Scientist: What surface does this antibody Fv cover on its target, a bacterial GIY-YIG domain-containing protein?

The target sequence is: MKKGRKREWAVYILRCGDGSLYTGIAKDVAARVERHRRGKGAAYTRTHLPVRLVYQEPRRTRSSALIREAQIKRMSRSSKKKMICGRYAGIDKIQN

The starting Fv is: VH: QITLKESGPTLVKPTQTLTLTCTVSGFSLTKYDVHWIRQPPGKALEWLGVIFLNDQKHYNAAFMSRLTITKDNSKNQVVLTMNNMDPVDTATYYCARLDWIYDPRAYWGQGTLVTVSS VL: DIQMTQSPSSLSASVGDRVTITCKASQDVIIDVAWYQQKPGKAPKLLIYDSRKLQTGVPDRFSGSGYGTDFTFTISSLQPEDIATYFCQQTFKLPLTFGQGTKLEIK

Predicted starting complex, target first:
């Protein structure tokens, strides 16, 4: 049986139903996104459904993920859009 | 196999209320959202609204005053109610499961044509 | 609301031709655009999502591209079975909105 990858922290971005972006961290992004979809993830996403995962990047530690989360939250909307767009622009690598 | 099927009247008189039922199979309404979309003959699709897996709803503002979407998870049914029908509401009505997580998928019902005329 | 303006409204081409359809969003939708094929009397079929990704089971003669507001859908070599109406959809925010469609005919 092939073991899955060591579970790392990740910083992720959701697009909400009004077009807004929500940033968070998790070890299991898929499970966290499902909690958001159920309206049980965060107060903000609960009132701005639906949510869609549009970006994630791995981080080795929780501290690194928290630092990156804070950096992303300070980014302008334009810079976030460029970062998200780069991930989807036919480039298969995710920025750190 | 995932299916959605619309049922209800095909002819409605102006001012009457339309009620359509979407019956789903192959998935749980507690895990997926269901959308209602219509297509007037020869025109673009128009999104009407969505009922989320957690029973929250969002309606297109253009229809909000006359539109209600409800569901019964145990019966696998989603119900569209649209009041005060007008001939301009003549369209094919679809229910759809539109998955938008990482690897989007779309499952549409076959649609039902509803004609609104005297 | 985000308006999706699609062109052309109709297109006639020969088998083997390259076909290009465009869609312009009234607001920046990043890459959140899907393309559908709809044959007469049938429900829409999703071909492309996220501007360029092919849905499972869709032939690779179909492709898409674009960022921001300008999006392109291409059939690299038109086949007889490709007769249909094609339309874009923004998946960026509610309400979901659709292009008017391009009716594709074969000469």
């Amino acid at each position: 049986m092939k073991k899955g990858r060591k579970r790392e922290w990740a910083v992720y971005i959701l697009r909400c139903g009004d077009g807004s972006l929500y940033t968070g961290i998790a070890k299991d992004v898929a499970a966290r996104v499902e909690r958001h979809r159920r309206g049980k993830g965060a107060a903000y996403t609960r009132t701005h459904l639906p949510v869609r995962l549009v970006y994630q990047e791995p981080r080795r530690t929780r501290s690194s993920a928290l630092i990156r989360e804070a950096q992303i939250k300070r980014m302008s909307r334009s810079s976030k859009k460029k970062m998200i767009c780069g991930r989807y622009a036919g480039i298969d690598k995710i920025q750190n | 196999q995932i299916t959605l099927k619309e049922s209800g009247p095909t002819l409605v008189k102006p001012t009457q209320t339309l009620t359509l039922t979407c019956t789903v199979s192959g998935f749980s309404l507690t895990k997926y959202d269901v959308h209602w979309i219509r297509q007037p003959p020869g025109k673009a699709l128009e999104w009407l609204g969505v009922i989320f897996l957690n029973d929250q709803k969002h309606y297109n503002a253009a229809f909000m005053s006359r539109l209600t979407i409800t569901k019964d998870n145990s019966k696998n049914q989603v119900v569209l109610t649209m009041n005060n029908m007008d001939p301009v509401d003549t369209a094919t009505y679809y229910c759809a499961r539109l998955d938008w997580i990482y690897d989007p998928r779309a499952y549409w019902g076959q649609g039902t044509l509803v004609t609104v005329s005297s | 609301d985000i308006q999706m303006t699609q062109s052309p409204s109709s297109l006639s081409a020969s088998v083997g031709d390259r076909v290009t359809i465009t869609c312009k969003a009234s607001q920046d939708v990043i890459i959140d655009v899907a393309w559908y094929q709809q044959k007469p009397g049938k429900a829409p079929k999703l071909l492309i999502y996220d501007s360029r990704k092919l849905q499972t089971g869709v032939p690779d003669r179909f492709s898409g591209s674009g960022y921001g507001t300008d999006f392109t859908f291409t059939i690299s070599s038109l086949q007889p079975e490709d007769i249909a109406t094609y339309f874009c959809q923004q998946t960026f925010k509610l309400p979901l909105t659709f292009g008017q469609g391009t009716k594709l005919e074969i000469k």

Colleague: It covers an arginine-rich patch of helices, strands and loops, with some exposed hydrophobic side chains. All structures and binding outcomes here are computed, not measured. Numbering is sequential along each chain. Antibody residues are marked heavy or light, and the rest are the target's.

Scientist: What does heavy p.Asp33Ser do?

Colleague: It is predicted to bind worse. The aspartate only grazes Arg37 and Pro50, and the serine candidate cannot be placed reliably. Losing negative charge near Arg37 may be the cost.

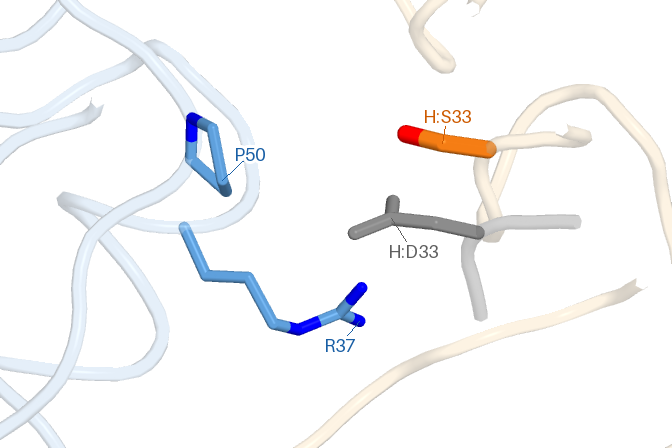
Heavy p.Asp33Ser near Arg37 and Pro50, with the old side chain gray, the new one orange and target residues blue. Throughout, dashed lines are the polar contacts of just the one model drawn; a bond that most other predictions lack is treated as absent in the text.

Scientist: And heavy p.Ile101Glu/light p.Ile31Ser?

Colleague: The pair is expected to reduce affinity sharply. Heavy Ile101 rests against Arg37 and light Ile31 against Tyr88. Their polar replacements yield no dependable structure, and neither can be blamed alone.

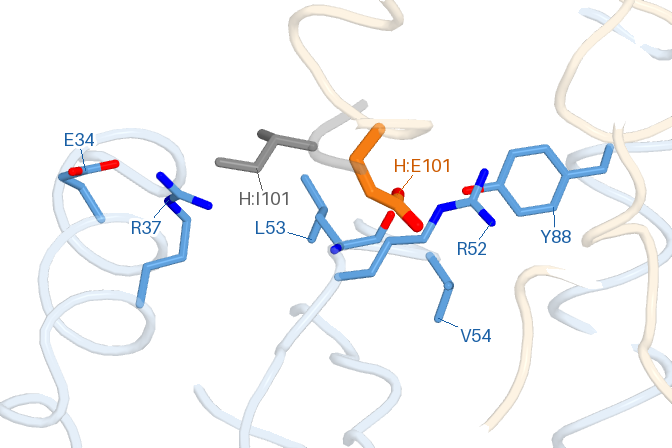
Heavy p.Ile101Glu overlaid on the parent's pose, near Glu34, Arg37 and Arg52.

Scientist: How about heavy p.Tyr32Phe/light p.Ile31Phe?

Colleague: This candidate is expected to be a stronger binder and becomes the parent sequence. Heavy position 32 skims Arg37 either way, while light Phe31 reaches beyond Tyr88 to Val54 and Ile84, plausibly covering that hydrophobic patch better. Nearby, light Ile30 gains Val54, light Asp50 gains a backbone hydrogen bond with Tyr88, and light Asp28 trades its Lys81 salt bridge for a backbone hydrogen bond. This comparison cannot separate the mutations.

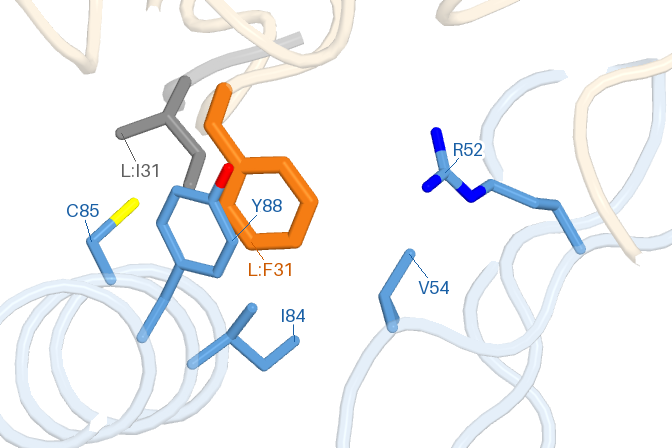
Light p.Ile31Phe beside Val54, Ile84 and Tyr88.

Scientist: What happens with heavy p.Ile101Thr?

Colleague: It is predicted to be helpful and is carried forward. Isoleucine presses against Arg37, whereas threonine just brushes Arg37 and Arg52. A small polar residue may sit more comfortably between these arginines, though no new bond explains the gain.

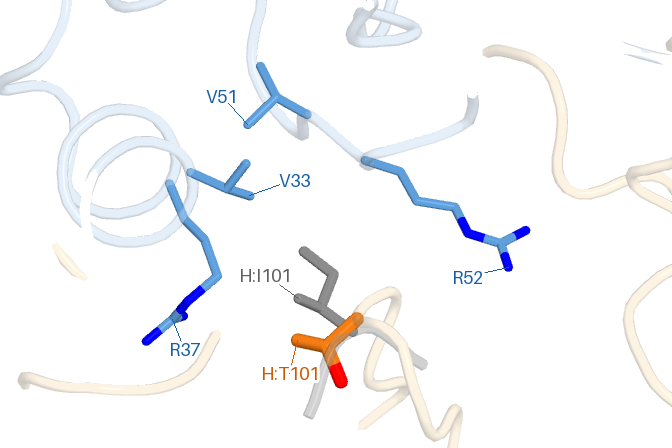
Heavy p.Ile101Thr with Arg37 and Arg52.

Scientist: And light p.Phe92Tyr?

Colleague: It is predicted to destabilize the complex considerably. The phenylalanine lies against Arg15, Gly19 and Lys81. Tyrosine adds hydrogen bonds to Lys81 and the Gly19 backbone but loses the Lys81 packing. Perhaps those bonds cannot repay that loss and the cost of stripping water from the hydroxyl.

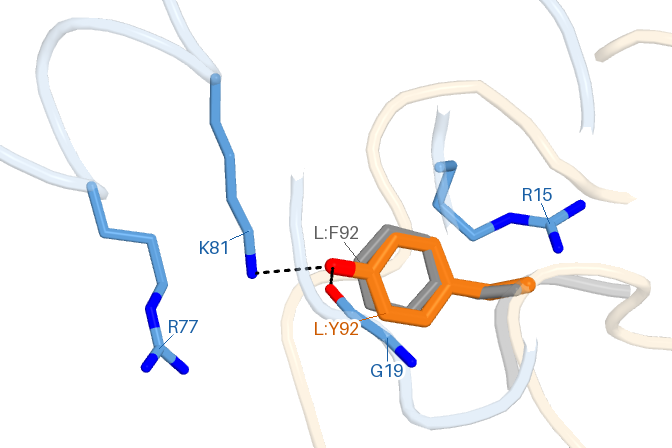
Light p.Phe92Tyr among Arg15, Gly19 and Lys81.

Scientist: What about light p.Ser51Met/p.Lys93Asn?

Colleague: That candidate is predicted to bind far worse. In the parent sequence, light Ser51 hardly reaches Tyr88, and light Lys93 lies along Asp18 and Gly19. Removing a positive charge beside Asp18 could matter, but without a trustworthy pose the cause stays open.

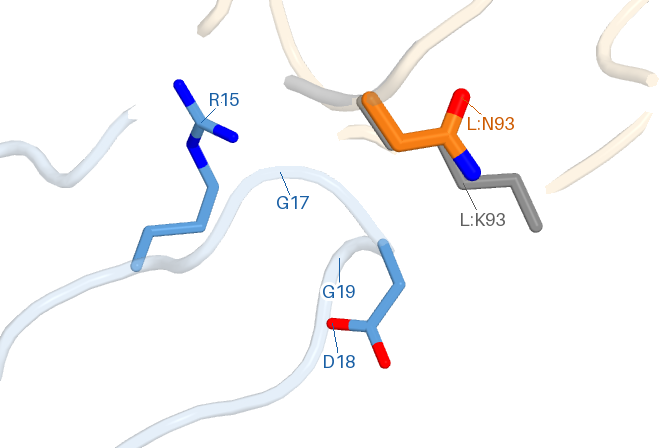
Light p.Lys93Asn near Asp18 and Gly19.

Scientist: What if heavy p.Phe32Tyr restores the starting residue?

Colleague: It is predicted to be harmless, with no gain, so phenylalanine stays. Either ring only grazes Arg37. This suggests that light Phe31 supplies the benefit of the earlier pair.

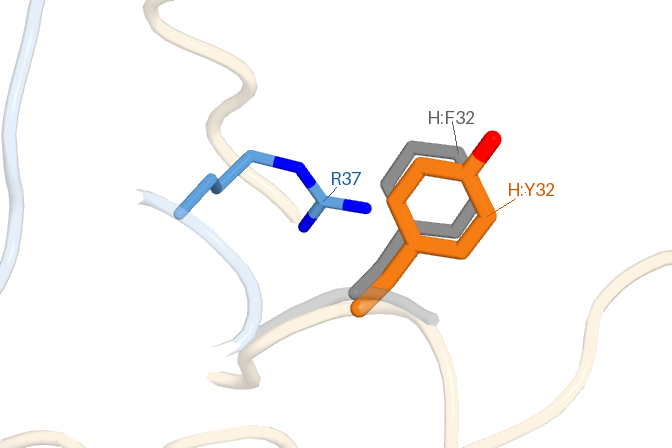
Heavy p.Phe32Tyr beside Arg37.

Scientist: And light p.Asp28Gln?

Colleague: Affinity is expected to stay about level, and the mutation is not kept. Glutamine preserves the packing and backbone hydrogen bond with Lys81, so the charge seems dispensable. Light Tyr67 also picks up Ala89, without evident benefit.

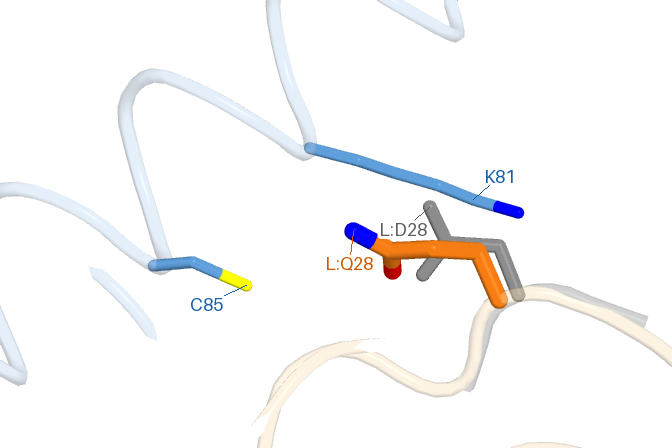
Light p.Asp28Gln with Lys81 and Cys85.

Scientist: How does heavy p.Gln56Tyr/light p.Ile30Tyr fare?

Colleague: It is expected to be a much weaker binder. Heavy position 56 exchanges a hydrogen bond to the Arg46 backbone for packing against Arg46 and Thr47. Light Tyr30 keeps Lys81, Ile84 and Cys85 but loses Val54, while light Thr91 loses its Arg15 bond and light Phe92 its Lys81 contact. Extra bulk may disturb the light chain's seating, though either mutation could be responsible.

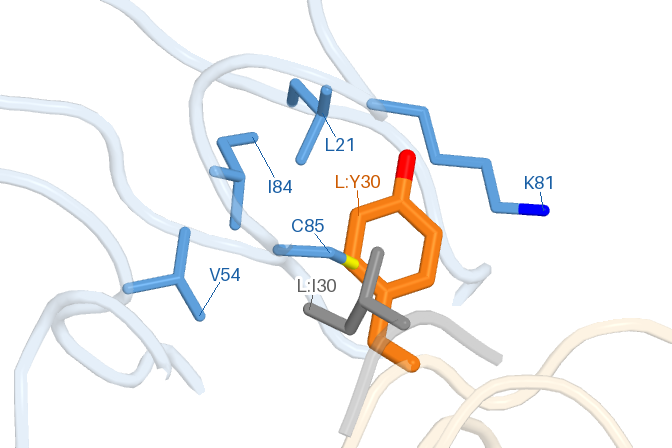
Light p.Ile30Tyr among Val54, Lys81, Ile84 and Cys85.

Scientist: And light p.Lys53Arg/p.Phe92Leu?

Colleague: Together they are predicted to be very harmful. Light Lys53 normally leans on Tyr88, and light Phe92 on Arg15, Gly19 and Lys81. The new arrangement is too uncertain to read. Leucine may replace the flat ring poorly, but its effect is not isolated.

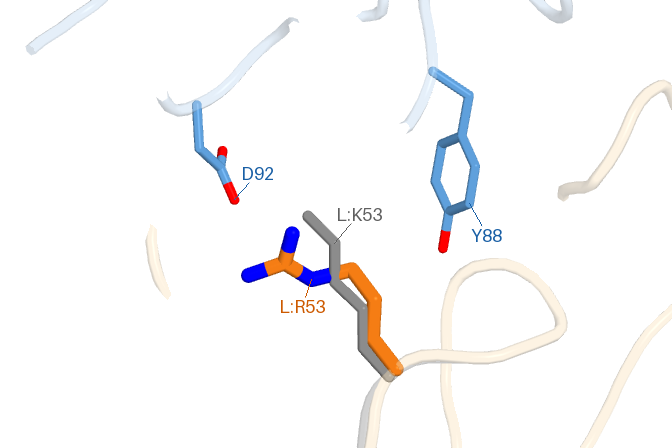
Light p.Lys53Arg overlaid on the parent's pose, near Tyr88 and Asp92.

Scientist: What does light p.Asp32Glu do?

Colleague: It is expected to enhance affinity greatly and joins the parent sequence. Both acids form salt bridges with Arg15 and Arg52, and elsewhere heavy Tyr102 gains packing against Arg37. Since the acid's partners are unchanged, its extra methylene may simply let it meet them with better geometry.

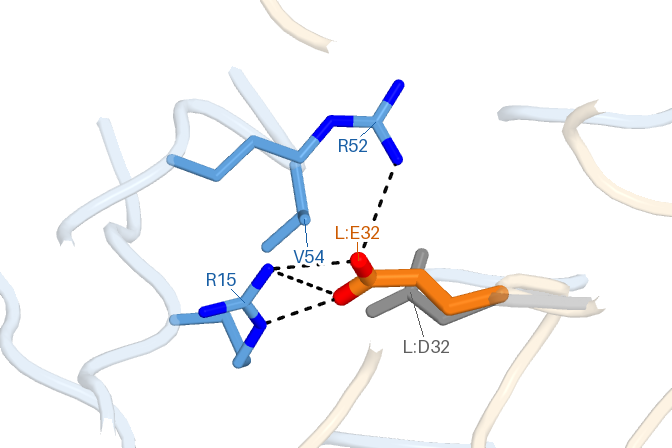
Light p.Asp32Glu with Arg15 and Arg52.

Scientist: How about light p.Asp28Tyr?

Colleague: It is predicted to bind about equally, so aspartate stays. Tyrosine still rests on Lys81 and adds Cys85, but gives up the backbone hydrogen bond, apparently an even trade.

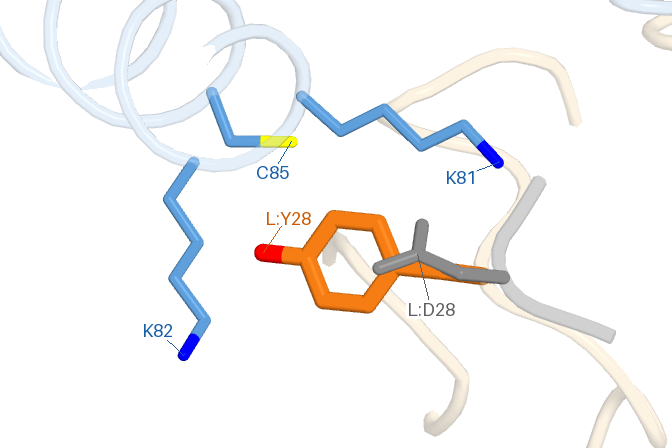
Light p.Asp28Tyr near Lys81 and Cys85.

Scientist: And heavy p.Tyr102Arg/light p.Ile30Leu?

Colleague: The pair is predicted to be neutral and is not adopted. Heavy Tyr102 hydrogen-bonds to Glu34 and lies against Arg37. Arginine makes a salt bridge with Glu34 but brings like charge near Arg37, effects that may cancel. Light Leu30 keeps isoleucine's partners.

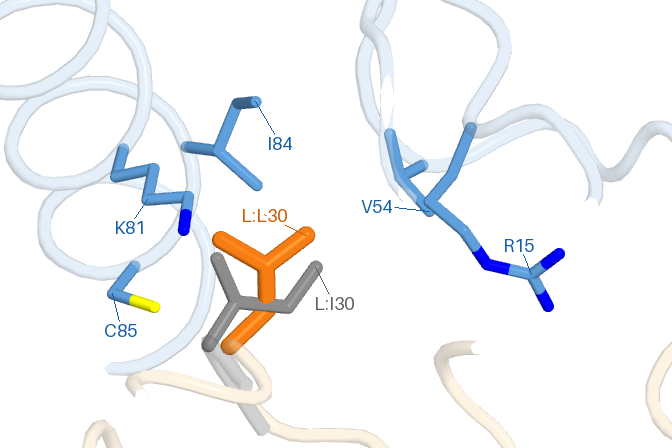
Light p.Ile30Leu among Val54, Lys81, Ile84 and Cys85.

Scientist: What about heavy p.Phe32His/light p.Glu32Arg?

Colleague: This is predicted to destabilize the complex severely. No reliable pose emerges, and the mutations are not separated. Still, heavy Phe32 scarcely meets Arg37, whereas light Glu32 bridges Arg15 and Arg52, so repulsion from the reversed charge is the likelier cause.

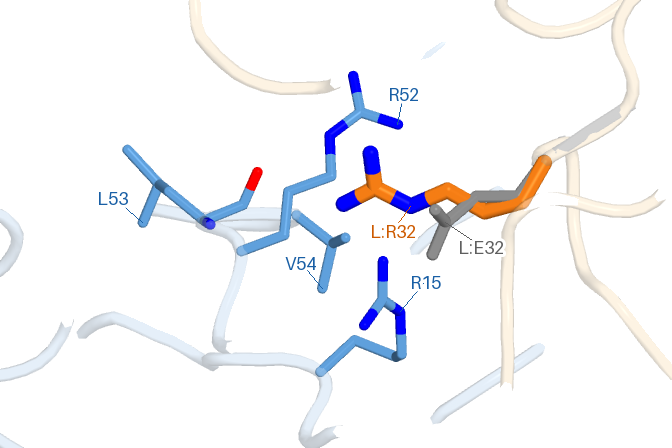
Light p.Glu32Arg overlaid on the parent's pose, beside Arg15 and Arg52.

Scientist: And heavy p.Tyr102Leu?

Colleague: It is expected to leave affinity much the same, and tyrosine stays. Leucine gives up Glu34 and Arg37 without finding a lasting partner, which suggests those contacts contribute little overall.

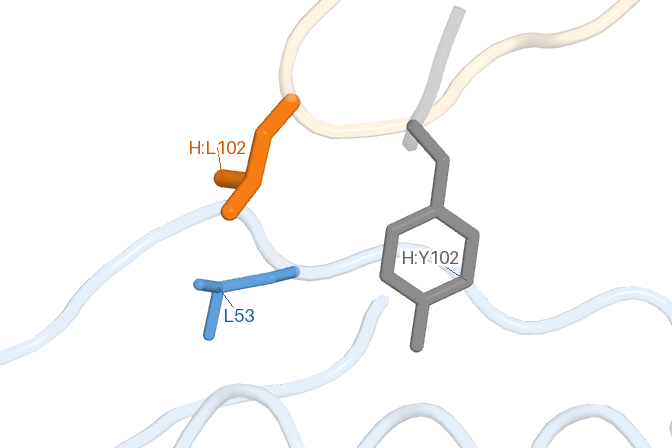
Heavy p.Tyr102Leu near target Leu53, with the parent overlaid on the candidate's pose.

Scientist: What happens with heavy p.Trp100Gln?

Colleague: It is predicted to be harmless, though it is not kept. Tryptophan packs against Arg52 and shares a backbone hydrogen bond with it, while glutamine holds no persistent contact. The contacts do not explain this tolerance.

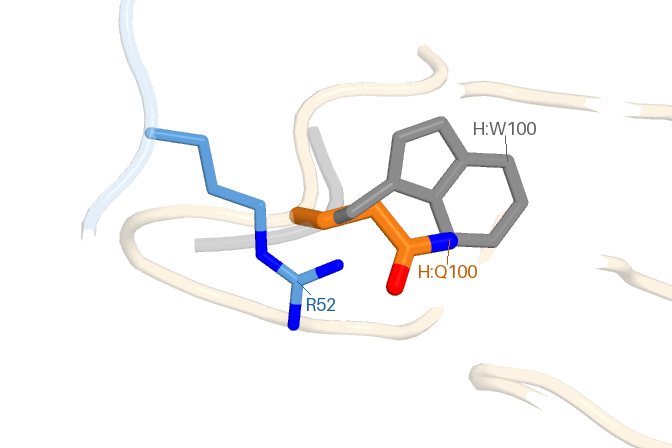
Heavy p.Trp100Gln beside Arg52.

Scientist: And heavy p.Phe32Tyr/p.Trp100Tyr?

Colleague: This candidate is predicted to bind about as well as the parent sequence, which stands. Heavy position 32 still skims Arg37, and heavy Tyr100 retains the backbone bond with Arg52 but not the packing. Heavy Tyr102 gains Val33 and loses its Glu34 bond.

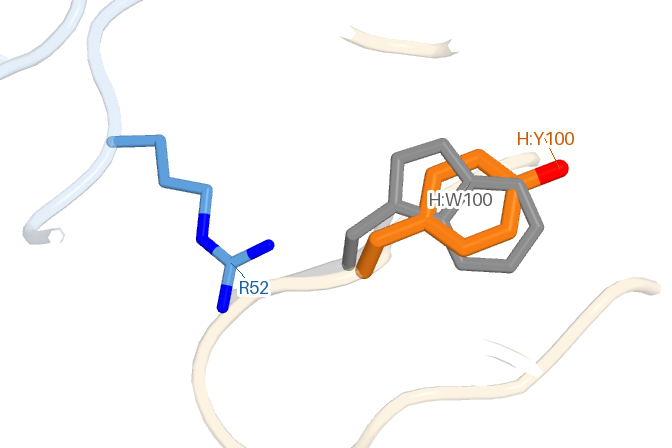
Heavy p.Trp100Tyr beside Arg52.

Scientist: Which candidate is best overall?

Colleague: The one carrying heavy p.Tyr32Phe/p.Ile101Thr and light p.Ile31Phe/p.Asp32Glu. It is expected to be a far stronger binder than the start, and its interface is modeled with confidence.

Its sequence is: VH: QITLKESGPTLVKPTQTLTLTCTVSGFSLTKFDVHWIRQPPGKALEWLGVIFLNDQKHYNAAFMSRLTITKDNSKNQVVLTMNNMDPVDTATYYCARLDWTYDPRAYWGQGTLVTVSS VL: DIQMTQSPSSLSASVGDRVTITCKASQDVIFEVAWYQQKPGKAPKLLIYDSRKLQTGVPDRFSGSGYGTDFTFTISSLQPEDIATYFCQQTFKLPLTFGQGTKLEIK

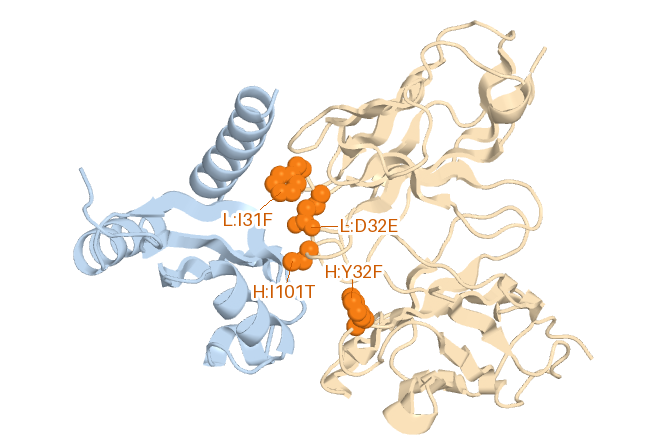
The whole final complex, with the target pale blue, the binder pale orange and side chains that differ from the start as orange spheres.

Scientist: So what does this target want from a binder?

Colleague: The predictions favor an acid at light 32, glutamate over aspartate, to pair with Arg15 and Arg52. They also favor hydrophobic cover around it: phenylalanine at light 31 over Val54, Ile84 and Tyr88, isoleucine or leucine at light 30, and phenylalanine at light 92. Near Arg37, they prefer aspartate at heavy 33 and a small polar threonine at heavy 101. Light 28 and heavy 32, 100 and 102 tolerate some variety.

They argue against tyrosine at light 92 and serine at heavy 33. Less certainly, because the evidence comes from paired mutations, they discourage positive charge at light 32, a bulky ring at light 30 and a small polar residue at light 31.